Side-chain changes in a minibinder against a bacterial NADH dehydrogenase

The starting design is a helical minibinder of 93 residues, modelled against a bacterial NADH dehydrogenase sequence that may represent a single domain. All structures and binding outcomes here are computational predictions, and none has been measured.

Target sequence: MRWAEEISREEWGKIDQVIDKYSERHGALIPVLKEVQDICGYLPKKVQHRIAQGLHLPSSQVYGVVSFYTFFTTIPRGKYIIRVCLGTACYVKGSKQILDNLQRELKVEVGGITLDRKFSLESVRCLGACGLAPVLVVGHDTYGMVTPGKAIEIVRSYP

Starting binder: HPRKLSEEQLERLVEFAIIQFVALPESGASEEAVFELGMELKRLLARYEGGPAADEIYEQAERLVRKIGRNLGDEERAEELLREMDEFVFPDD

Modelled complex:
Amino acid sequence: MRWAEEISREEWGKIDQVIDKYSERHGALIPVLKEVQDICGYLPKKVQHRIAQGLHLPSSQVYGVVSFYTFFTTIPRGKYIIRVCLGTACYVKGSKQILDNLQRELKVEVGGITLDRKFSLESVRCLGACGLAPVLVVGHDTYGMVTPGKAIEIVRSYP
Amino acid sequence: HPRKLSEEQLERLVEFAIIQFVALPESGASEEAVFELGMELKRLLARYEGGPAADEIYEQAERLVRKIGRNLGDEERAEELLREMDEFVFPDD
């Protein structure tokens, strides 16, 4: 499985502009991290390193702040997280086929994010709704008795 | 110093506190101290994020930074950090 593509050249240009905007401000790390995350959605190590260089801060300090403060993320996440239950009850009733259909339709592997960053696809062992197997969760919405075809209809309904 | 901080001063306060906290693991502080101080820092961040005016947030940060300084060294280190925090938050004073 692949993550979404790397930070684009256009995004790097915007990141550098934010760094330059704050380069003379005292205490610039938090605001730079916030604005940069707004540009590219997450703070991977390459971006952290660029910020550390631009603000003349140790990379370990930037990493410490990003890792501790839960407002920041180092892994891209889709607007909606799709969770397919692969627990025993769901698996017996065809949840693997649901997962396979979603991977093909969304062009993403489990653990990945779609190219438009609309969906993250995950599998889980138990969602606590085994009586509704097979279970699919999208964002905060729970769907039971899901067929592979219905799963596609469900995810296509999200804006 | 004023009881209400500007948004920029609040950002500096939070930034300073996080920076000092993330230095603790390399200082030899016990796991229990790091956990307890991390919880206190999370409460400070929640107060910074969660609302209207963050009254008394500077005093909350002072108590936290003093504890961090004691764990990085001793009371002298703690007092030094408090002076550094004041200068970091109010650089023009």
């Amino acid at each position: 499985m692949r993550w979404a593509e790397e930070i684009s050249r256009e995004e790097w240009g915007k990141i550098d502009q934010v760094i330059d905007k704050y380069s003379e401000r005292h205490g610039a790390l938090i605001p730079v991290l916030k604005e940069v995350q707004d540009i590219c959605g997450y703070l991977p190590k390459k971006v952290q390193h660029r910020i550390a260089q631009g603000l003349h801060l140790p990379s370990s300090q930037v990493y410490g702040v990003v890792s501790f403060y839960t407002f920041f993320t180092t892994i891209p996440r889709g607007k909606y997280i799709i969770r397919v239950c692969l627990g025993t009850a769901c698996y017996v009733k065809g949840s693997k086929q649901i997962l396979d259909n979603l991977q093909r339709e969304l062009k993403v592997e489990v653990g990945g994010i779609t190219l438009d960053r609309k969906f993250s696809l995950e599998s889980v062992r138990c969602l606590g709704a085994c009586g509704l197997a097979p279970v699919l969760v999208v964002g905060h919405d729970t769907y039971g008795m899901v067929t592979p075809g219905k799963a596609i209809e469900i995810v296509r309904s999200y804006p | 110093h004023p009881r209400k901080l500007s948004e920029e001063q609040l950002e500096r306060l939070v930034e300073f506190a996080i920076i000092q906290f993330v230095a603790l693991p390399e200082s030899g502080a016990s796991e229990e101290a790091v956990f307890e101080l991390g919880m206190e820092l999370k409460r400070l961040l929640a107060r910074y994020e969660g609302g209207p005016a963050a009254d008394e947030i500077y005093e909350q940060a002072e108590r936290l930074v003093r504890k961090i300084g004691r764990n990085l060294g001793d009371e002298e280190r703690a007092e030094e950090l408090l002076r550094e925090m004041d200068e970091f938050v109010f650089p023009d004073d």

The binder's first helix lies across the site. Its Glu8, Glu11, Arg12 and Glu15 meet the target stretch from Arg25 to Ile30, while Ile18, Ile19, Phe21 and Val22 face the stretch from Gln61 to Tyr69. From the second helix, Leu41, Lys42, Leu45 and Glu49 gather around target Phe68 and Tyr69. Near the binder's C-terminus, Phe88 and Pro91 rest against target His26. Each trial mutates the binder and is compared with the incumbent, the best design so far.

Trial 1. E15F+F21W gives a large predicted loss. In the first helix, Glu15 lies against target Gly27, Leu29 and Ile30 and hydrogen bonds to the backbone of the latter two, while Phe21 touches target Phe68. The variant cannot be placed reliably on the target. Phenylalanine cannot make the glutamate's hydrogen bonds, and tryptophan needs more room than Phe21, so either mutation could be responsible.

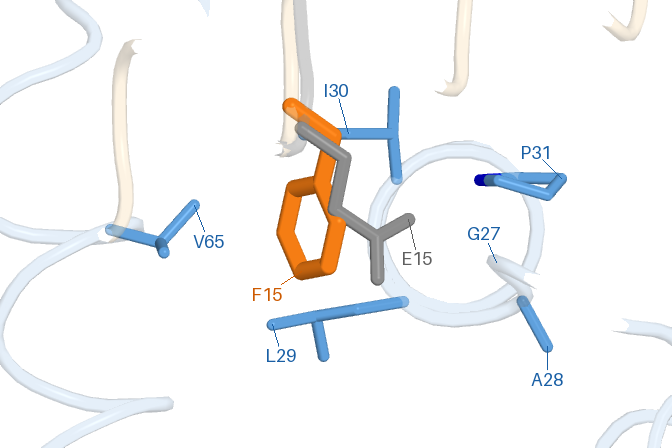
E15F overlaid on the incumbent's pose near target Gly27, Leu29 and Ile30, with the old side chain gray, the new one orange and target residues blue. Throughout, dashed lines are the polar contacts of just the one model drawn; some don't hold up in repeat predictions, and the text doesn't count them.

Trial 2. With E11F, predicted binding is greatly reduced. Glu11, in the first helix, forms a salt bridge with target Arg25, and the phenylalanine variant has no dependable binding mode. The likely explanation is that an uncharged ring cannot replace a carboxylate beside this basic part of the target.

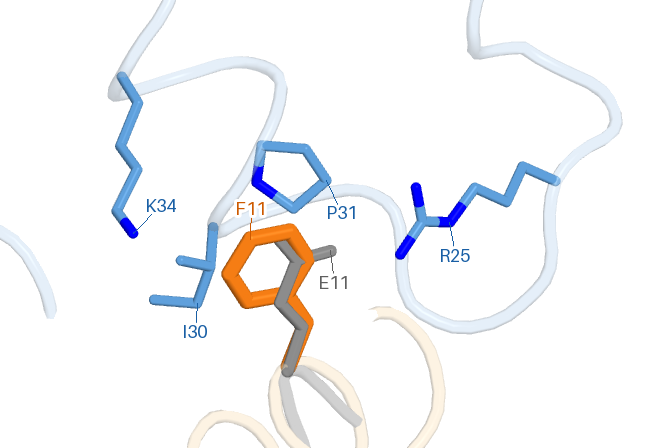
E11F overlaid on the incumbent's pose, with target Arg25, Ile30, Pro31 and Lys34.

Trial 3. E49K brings a steep predicted loss. Glu49, in the second helix, rests against target Tyr69 and hydrogen bonds to it, whereas the variant's placement is uncertain. Lysine reverses the charge and cannot accept a hydrogen bond from the tyrosine hydroxyl, which may account for the result.

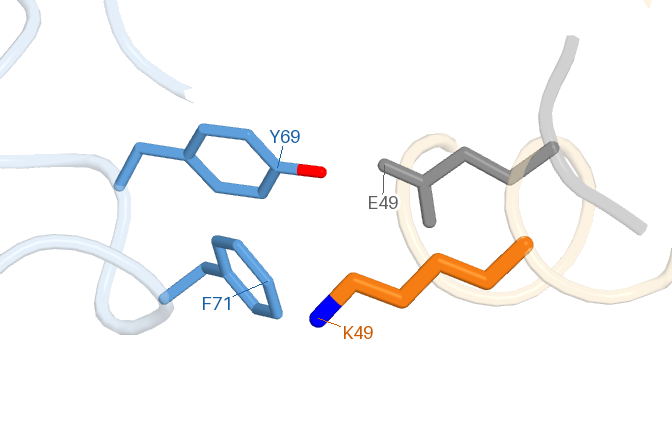
E49K beside target Tyr69 and Phe71.

Trial 4. Predicted binding falls sharply with I18W+P91Y. Ile18, in the first helix, contacts target Val65 and Tyr69, and Pro91, in the terminal loop, contacts target His26. With large aromatics at both positions, the model finds no convincing arrangement. Crowding is plausible, but the trial does not show at which position.

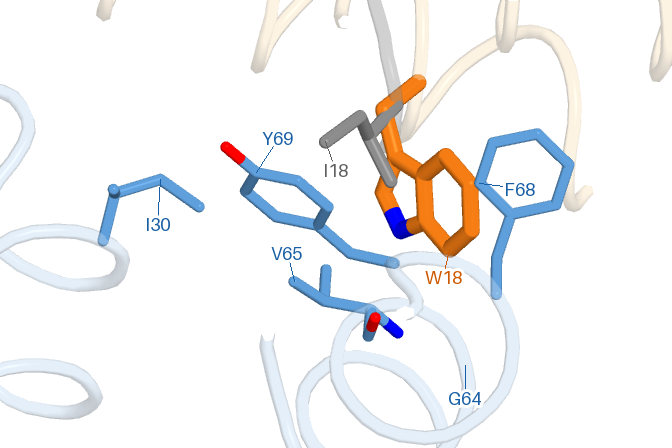
I18W overlaid on the incumbent's pose, among target Ile30, Val65, Phe68 and Tyr69.

Trial 5. I19N+L41W produces a large predicted loss. Ile19 of the first helix leans on target Gln61, and Leu41 of the second on target Phe68. The variant yields no trustworthy complex. Asparagine offers less nonpolar surface and suits a helix less well, while tryptophan may overfill the space beside Phe68. Their effects cannot be separated here.

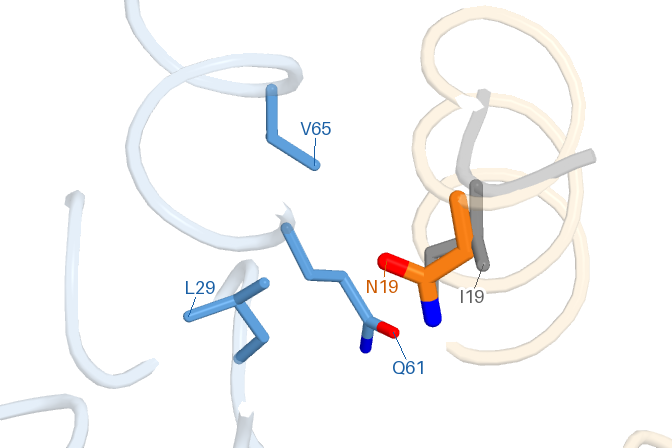
I19N overlaid on the incumbent's pose, near target Leu29, Gln61 and Val65.

Trial 6. For L41I+L45M, predicted binding is much reduced. Both leucines belong to the second helix and touch target Phe68, and Leu45 also reaches Tyr69. The replacements remain hydrophobic, yet the variant has no well-defined position on the target. This suggests that shape matters at one or both sites, since isoleucine branches closer to the backbone and methionine is longer and more flexible.

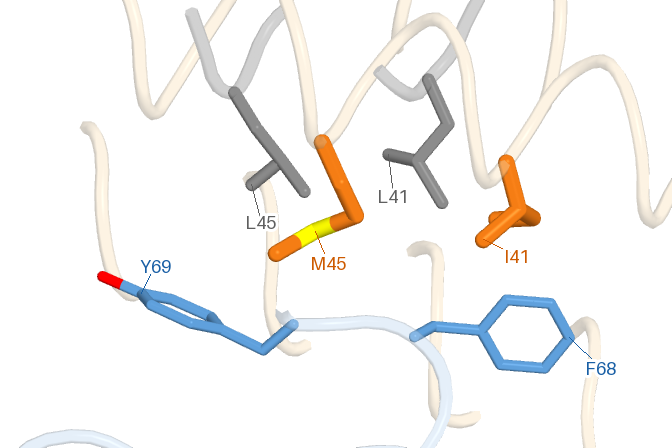
L41I+L45M next to target Phe68 and Tyr69.

Trial 7. I18V leads to a large predicted loss. Valine is just one carbon smaller than Ile18, which contacts target Val65 and Tyr69, but the complex is no longer modelled with confidence. The shorter side chain probably leaves this hydrophobic patch underfilled.

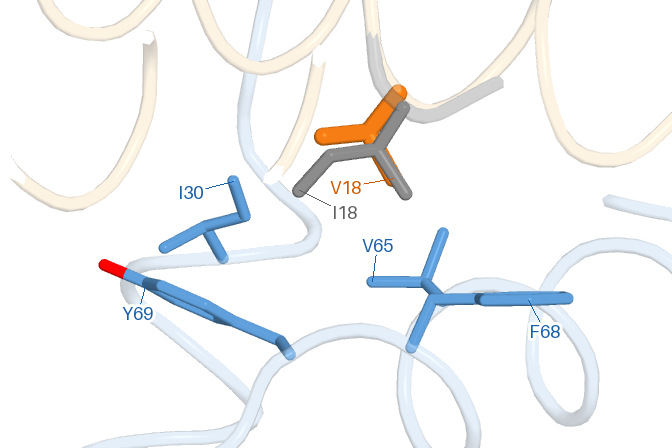
I18V facing target Ile30, Val65, Phe68 and Tyr69.

Trial 8. P25R gives a predicted gain. Pro25, in the binder's first helix, has no persistent contact with the target, whereas the arginine grazes target Gly64, Ser67 and Phe68. Its longer reach may help, as may restoring the backbone amide hydrogen that proline lacks, but such light contacts do not establish a cause. The variant becomes the incumbent.

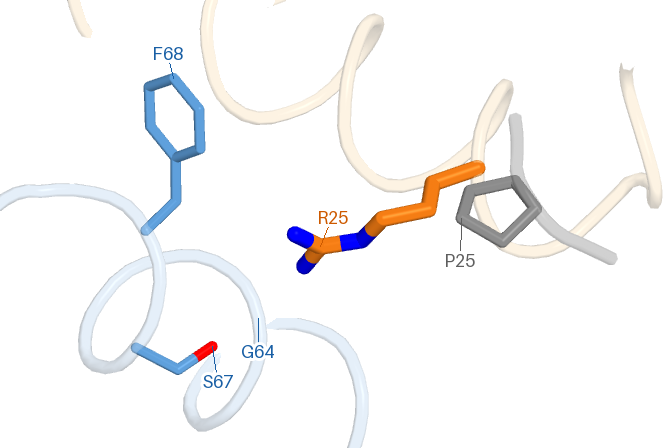
P25R near target Gly64, Ser67 and Phe68.

Trial 9. I19V leaves predicted binding essentially unchanged. Valine keeps the isoleucine's contact with target Gln61, although a salt bridge that the incumbent makes between binder Glu11 and target Lys34 disappears. Position 19 appears to tolerate the shortening that position 18 does not. The incumbent retains Ile19.

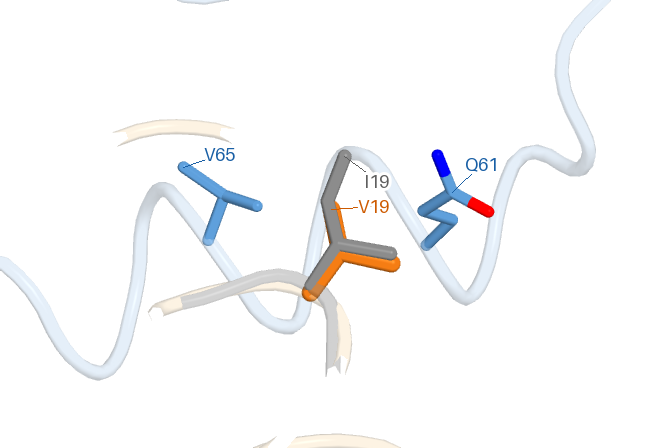
I19V beside target Gln61 and Val65.

Trial 10. With L82A, predicted binding stays about the same. Neither leucine nor alanine at this position in the fourth helix makes steady contact with the target, which is consistent with the neutral result. The mutation is not carried forward.

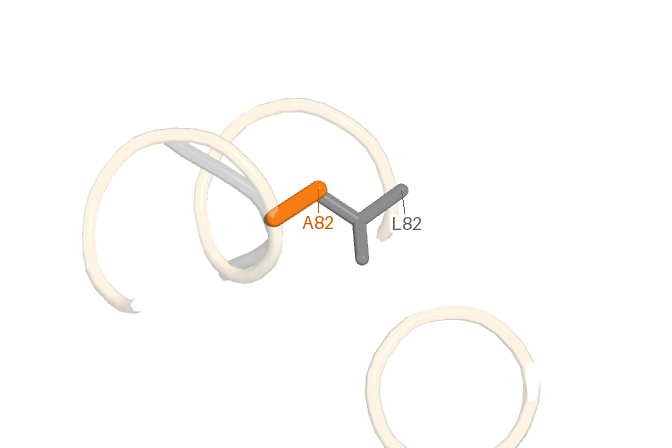
L82A, with no target residue close enough to be drawn.

Trial 11. F21V+P91T causes a large predicted loss. Val21 still touches target Phe68, and at position 91 the proline's packing against target His26 gives way to a backbone hydrogen bond. Elsewhere, binder Val14 meets target Ile30, binder Asp93 meets target Arg25, and the backbone of binder Phe88 bonds to His26. However, binder Glu15 loses its hydrogen bond to the Ile30 backbone, and binder Tyr48 loses one to target Lys34. Those losses, or thinner coverage of Phe68, may outweigh the new contacts, though neither mutation can be singled out.

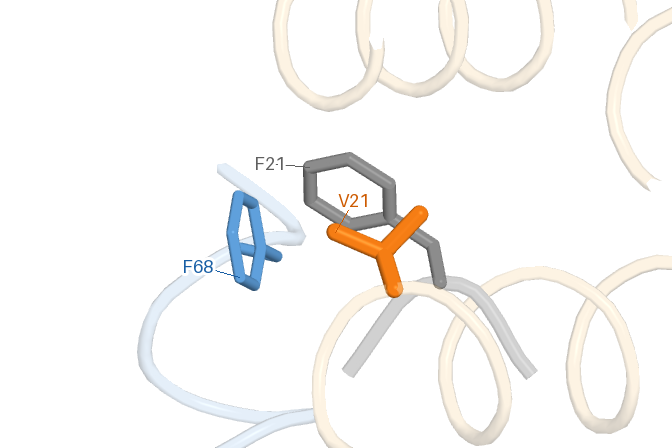
F21V against target Phe68.

Trial 12. Predicted binding is strongly reduced by R25L. The binder's Arg25 only brushes target Gly64, Ser67 and Phe68, yet with leucine there the model cannot settle on a placement. The contacts do not explain so large an effect. It does suggest that the gain in trial 8 involves more than removing proline, perhaps arginine's charge or length.

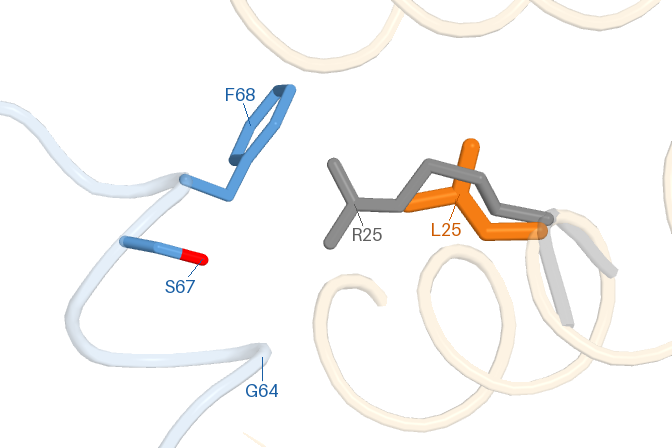
R25L overlaid on the incumbent's pose, near target Gly64, Ser67 and Phe68.

Trial 13. L45I results in a large predicted loss. Leu45 fits against target Phe68 and Tyr69, while the isoleucine variant has no reliable docked structure. Because the two side chains are isomers, shape is the likely issue. Branching next to the backbone may spoil the fit against the rings or make the second helix less stable.

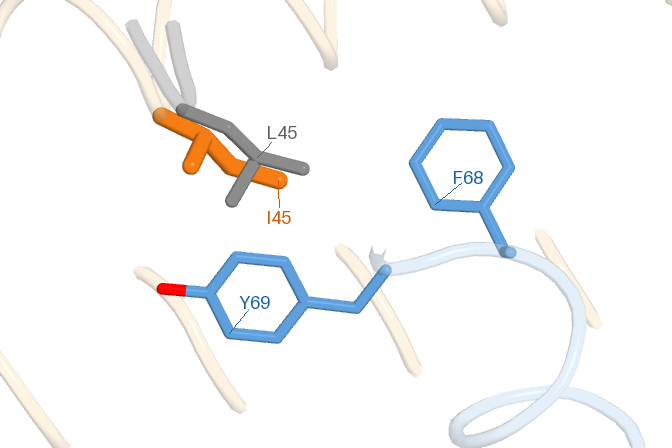
L45I beside target Phe68 and Tyr69.

Trial 14. F88L greatly reduces predicted binding. Phe88, in the fourth helix, covers target His26 and Gly27, but leucine reaches only His26. Glycine has no side chain and leaves the backbone exposed, so a broad, flat ring probably covers this loop better than a smaller branched group can.

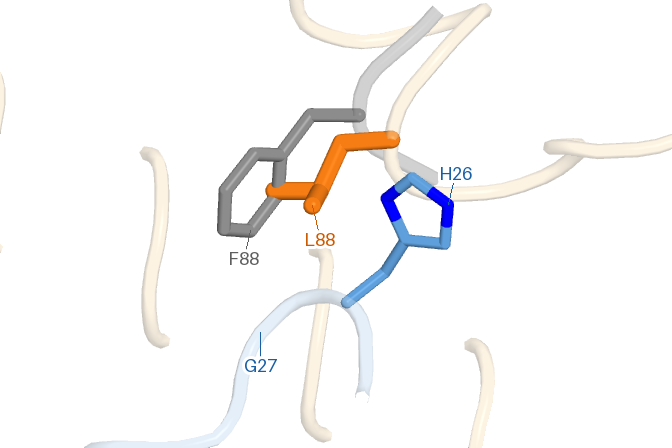
F88L at target His26 and Gly27.

Trial 15. With A23R+P91A, predicted binding is improved. Ala23, in the first helix, has no lasting target contact, and its replacement makes a glancing one with target Gln61. Ala91 preserves the proline's contact with target His26. The arginine's reach or a more flexible terminal loop could contribute, but neither mutation is tested alone. Both pass into the new incumbent.

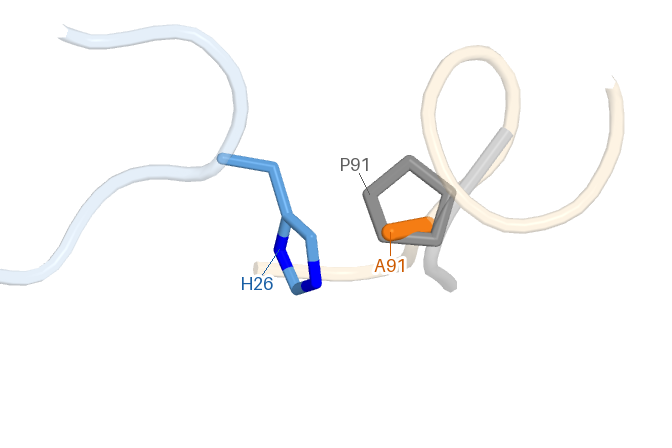
P91A beside target His26, with the previous binder overlaid on the new pose.

Trial 16. I18L yields a predicted gain. Where isoleucine contacts target Val65 and Tyr69, leucine also reaches Ile30 and Phe68, and nearby binder Val22 gains contact with Val65. Leucine branches one carbon farther from the backbone, which appears to put its bulk where it can bridge the target's hydrophobic residues. This reading also fits the loss with the shorter valine. Leu18 joins the incumbent.

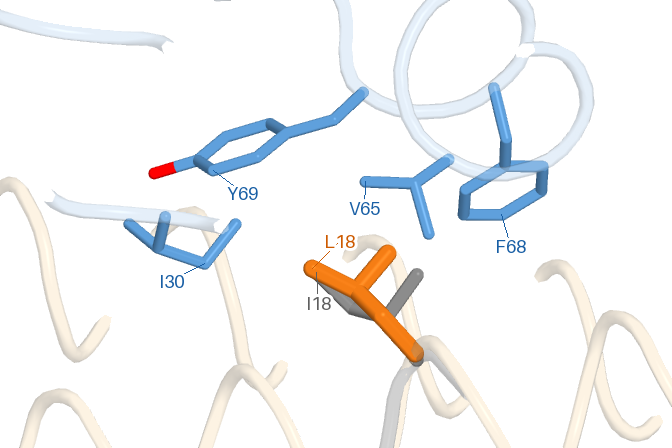
I18L among target Ile30, Val65, Phe68 and Tyr69.

Trial 17. L18F+E49D gives a large predicted loss. The incumbent's Leu18 nestles among target Ile30, Val65, Phe68 and Tyr69, and its Glu49 hydrogen bonds to Tyr69. No credible complex emerges for the variant. Phenylalanine may be too bulky, or aspartate too short to reach the tyrosine despite keeping the charge, and the pair leaves this unresolved.

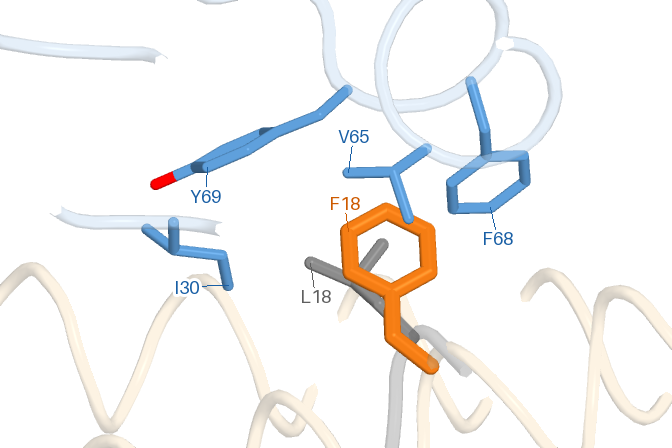
L18F with target Ile30, Val65, Phe68 and Tyr69.

The best design is the one from trial 16, which carries I18L+A23R+P25R+P91A. Its predicted binding is greatly improved over the start, and its interface is modelled with confidence.

Final binder: HPRKLSEEQLERLVEFALIQFVRLRESGASEEAVFELGMELKRLLARYEGGPAADEIYEQAERLVRKIGRNLGDEERAEELLREMDEFVFADD

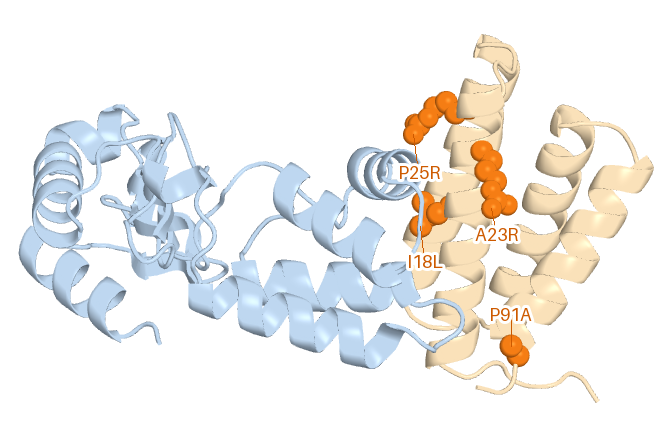
The final complex, with the target pale blue, the binder pale orange and the side chains that differ from the start shown as orange spheres.

For this target, the predictions favor a closely fitted hydrophobic center over Ile30, Val65, Phe68 and Tyr69. Leucine is preferred at binder positions 18 and 45. Valine at 18 and isoleucine at 45 each bring a large predicted loss, so hydrophobicity alone is not enough. Phe21 and Leu41 complete the cover of target Phe68 and are best retained, although the evidence there, like that against aromatics at 18, comes only from paired mutations.

Around this center, the predictions favor glutamate at binder position 11 for target Arg25 and Lys34, glutamate at 49 for target Tyr69, and phenylalanine at 88 over target His26 and Gly27. Glu15 bonds to the target backbone at Leu29 and Ile30 and also seems worth keeping, though it is never changed alone. At the rim, arginine is favored over proline and leucine at binder position 25, and Arg23 and Ala91 are supported as a pair, while position 19 tolerates valine and position 82 alanine. The changes to avoid are those that remove the acidic partners, shrink the ring over the His26 loop, or leave the patch around Phe68 and Tyr69 poorly filled.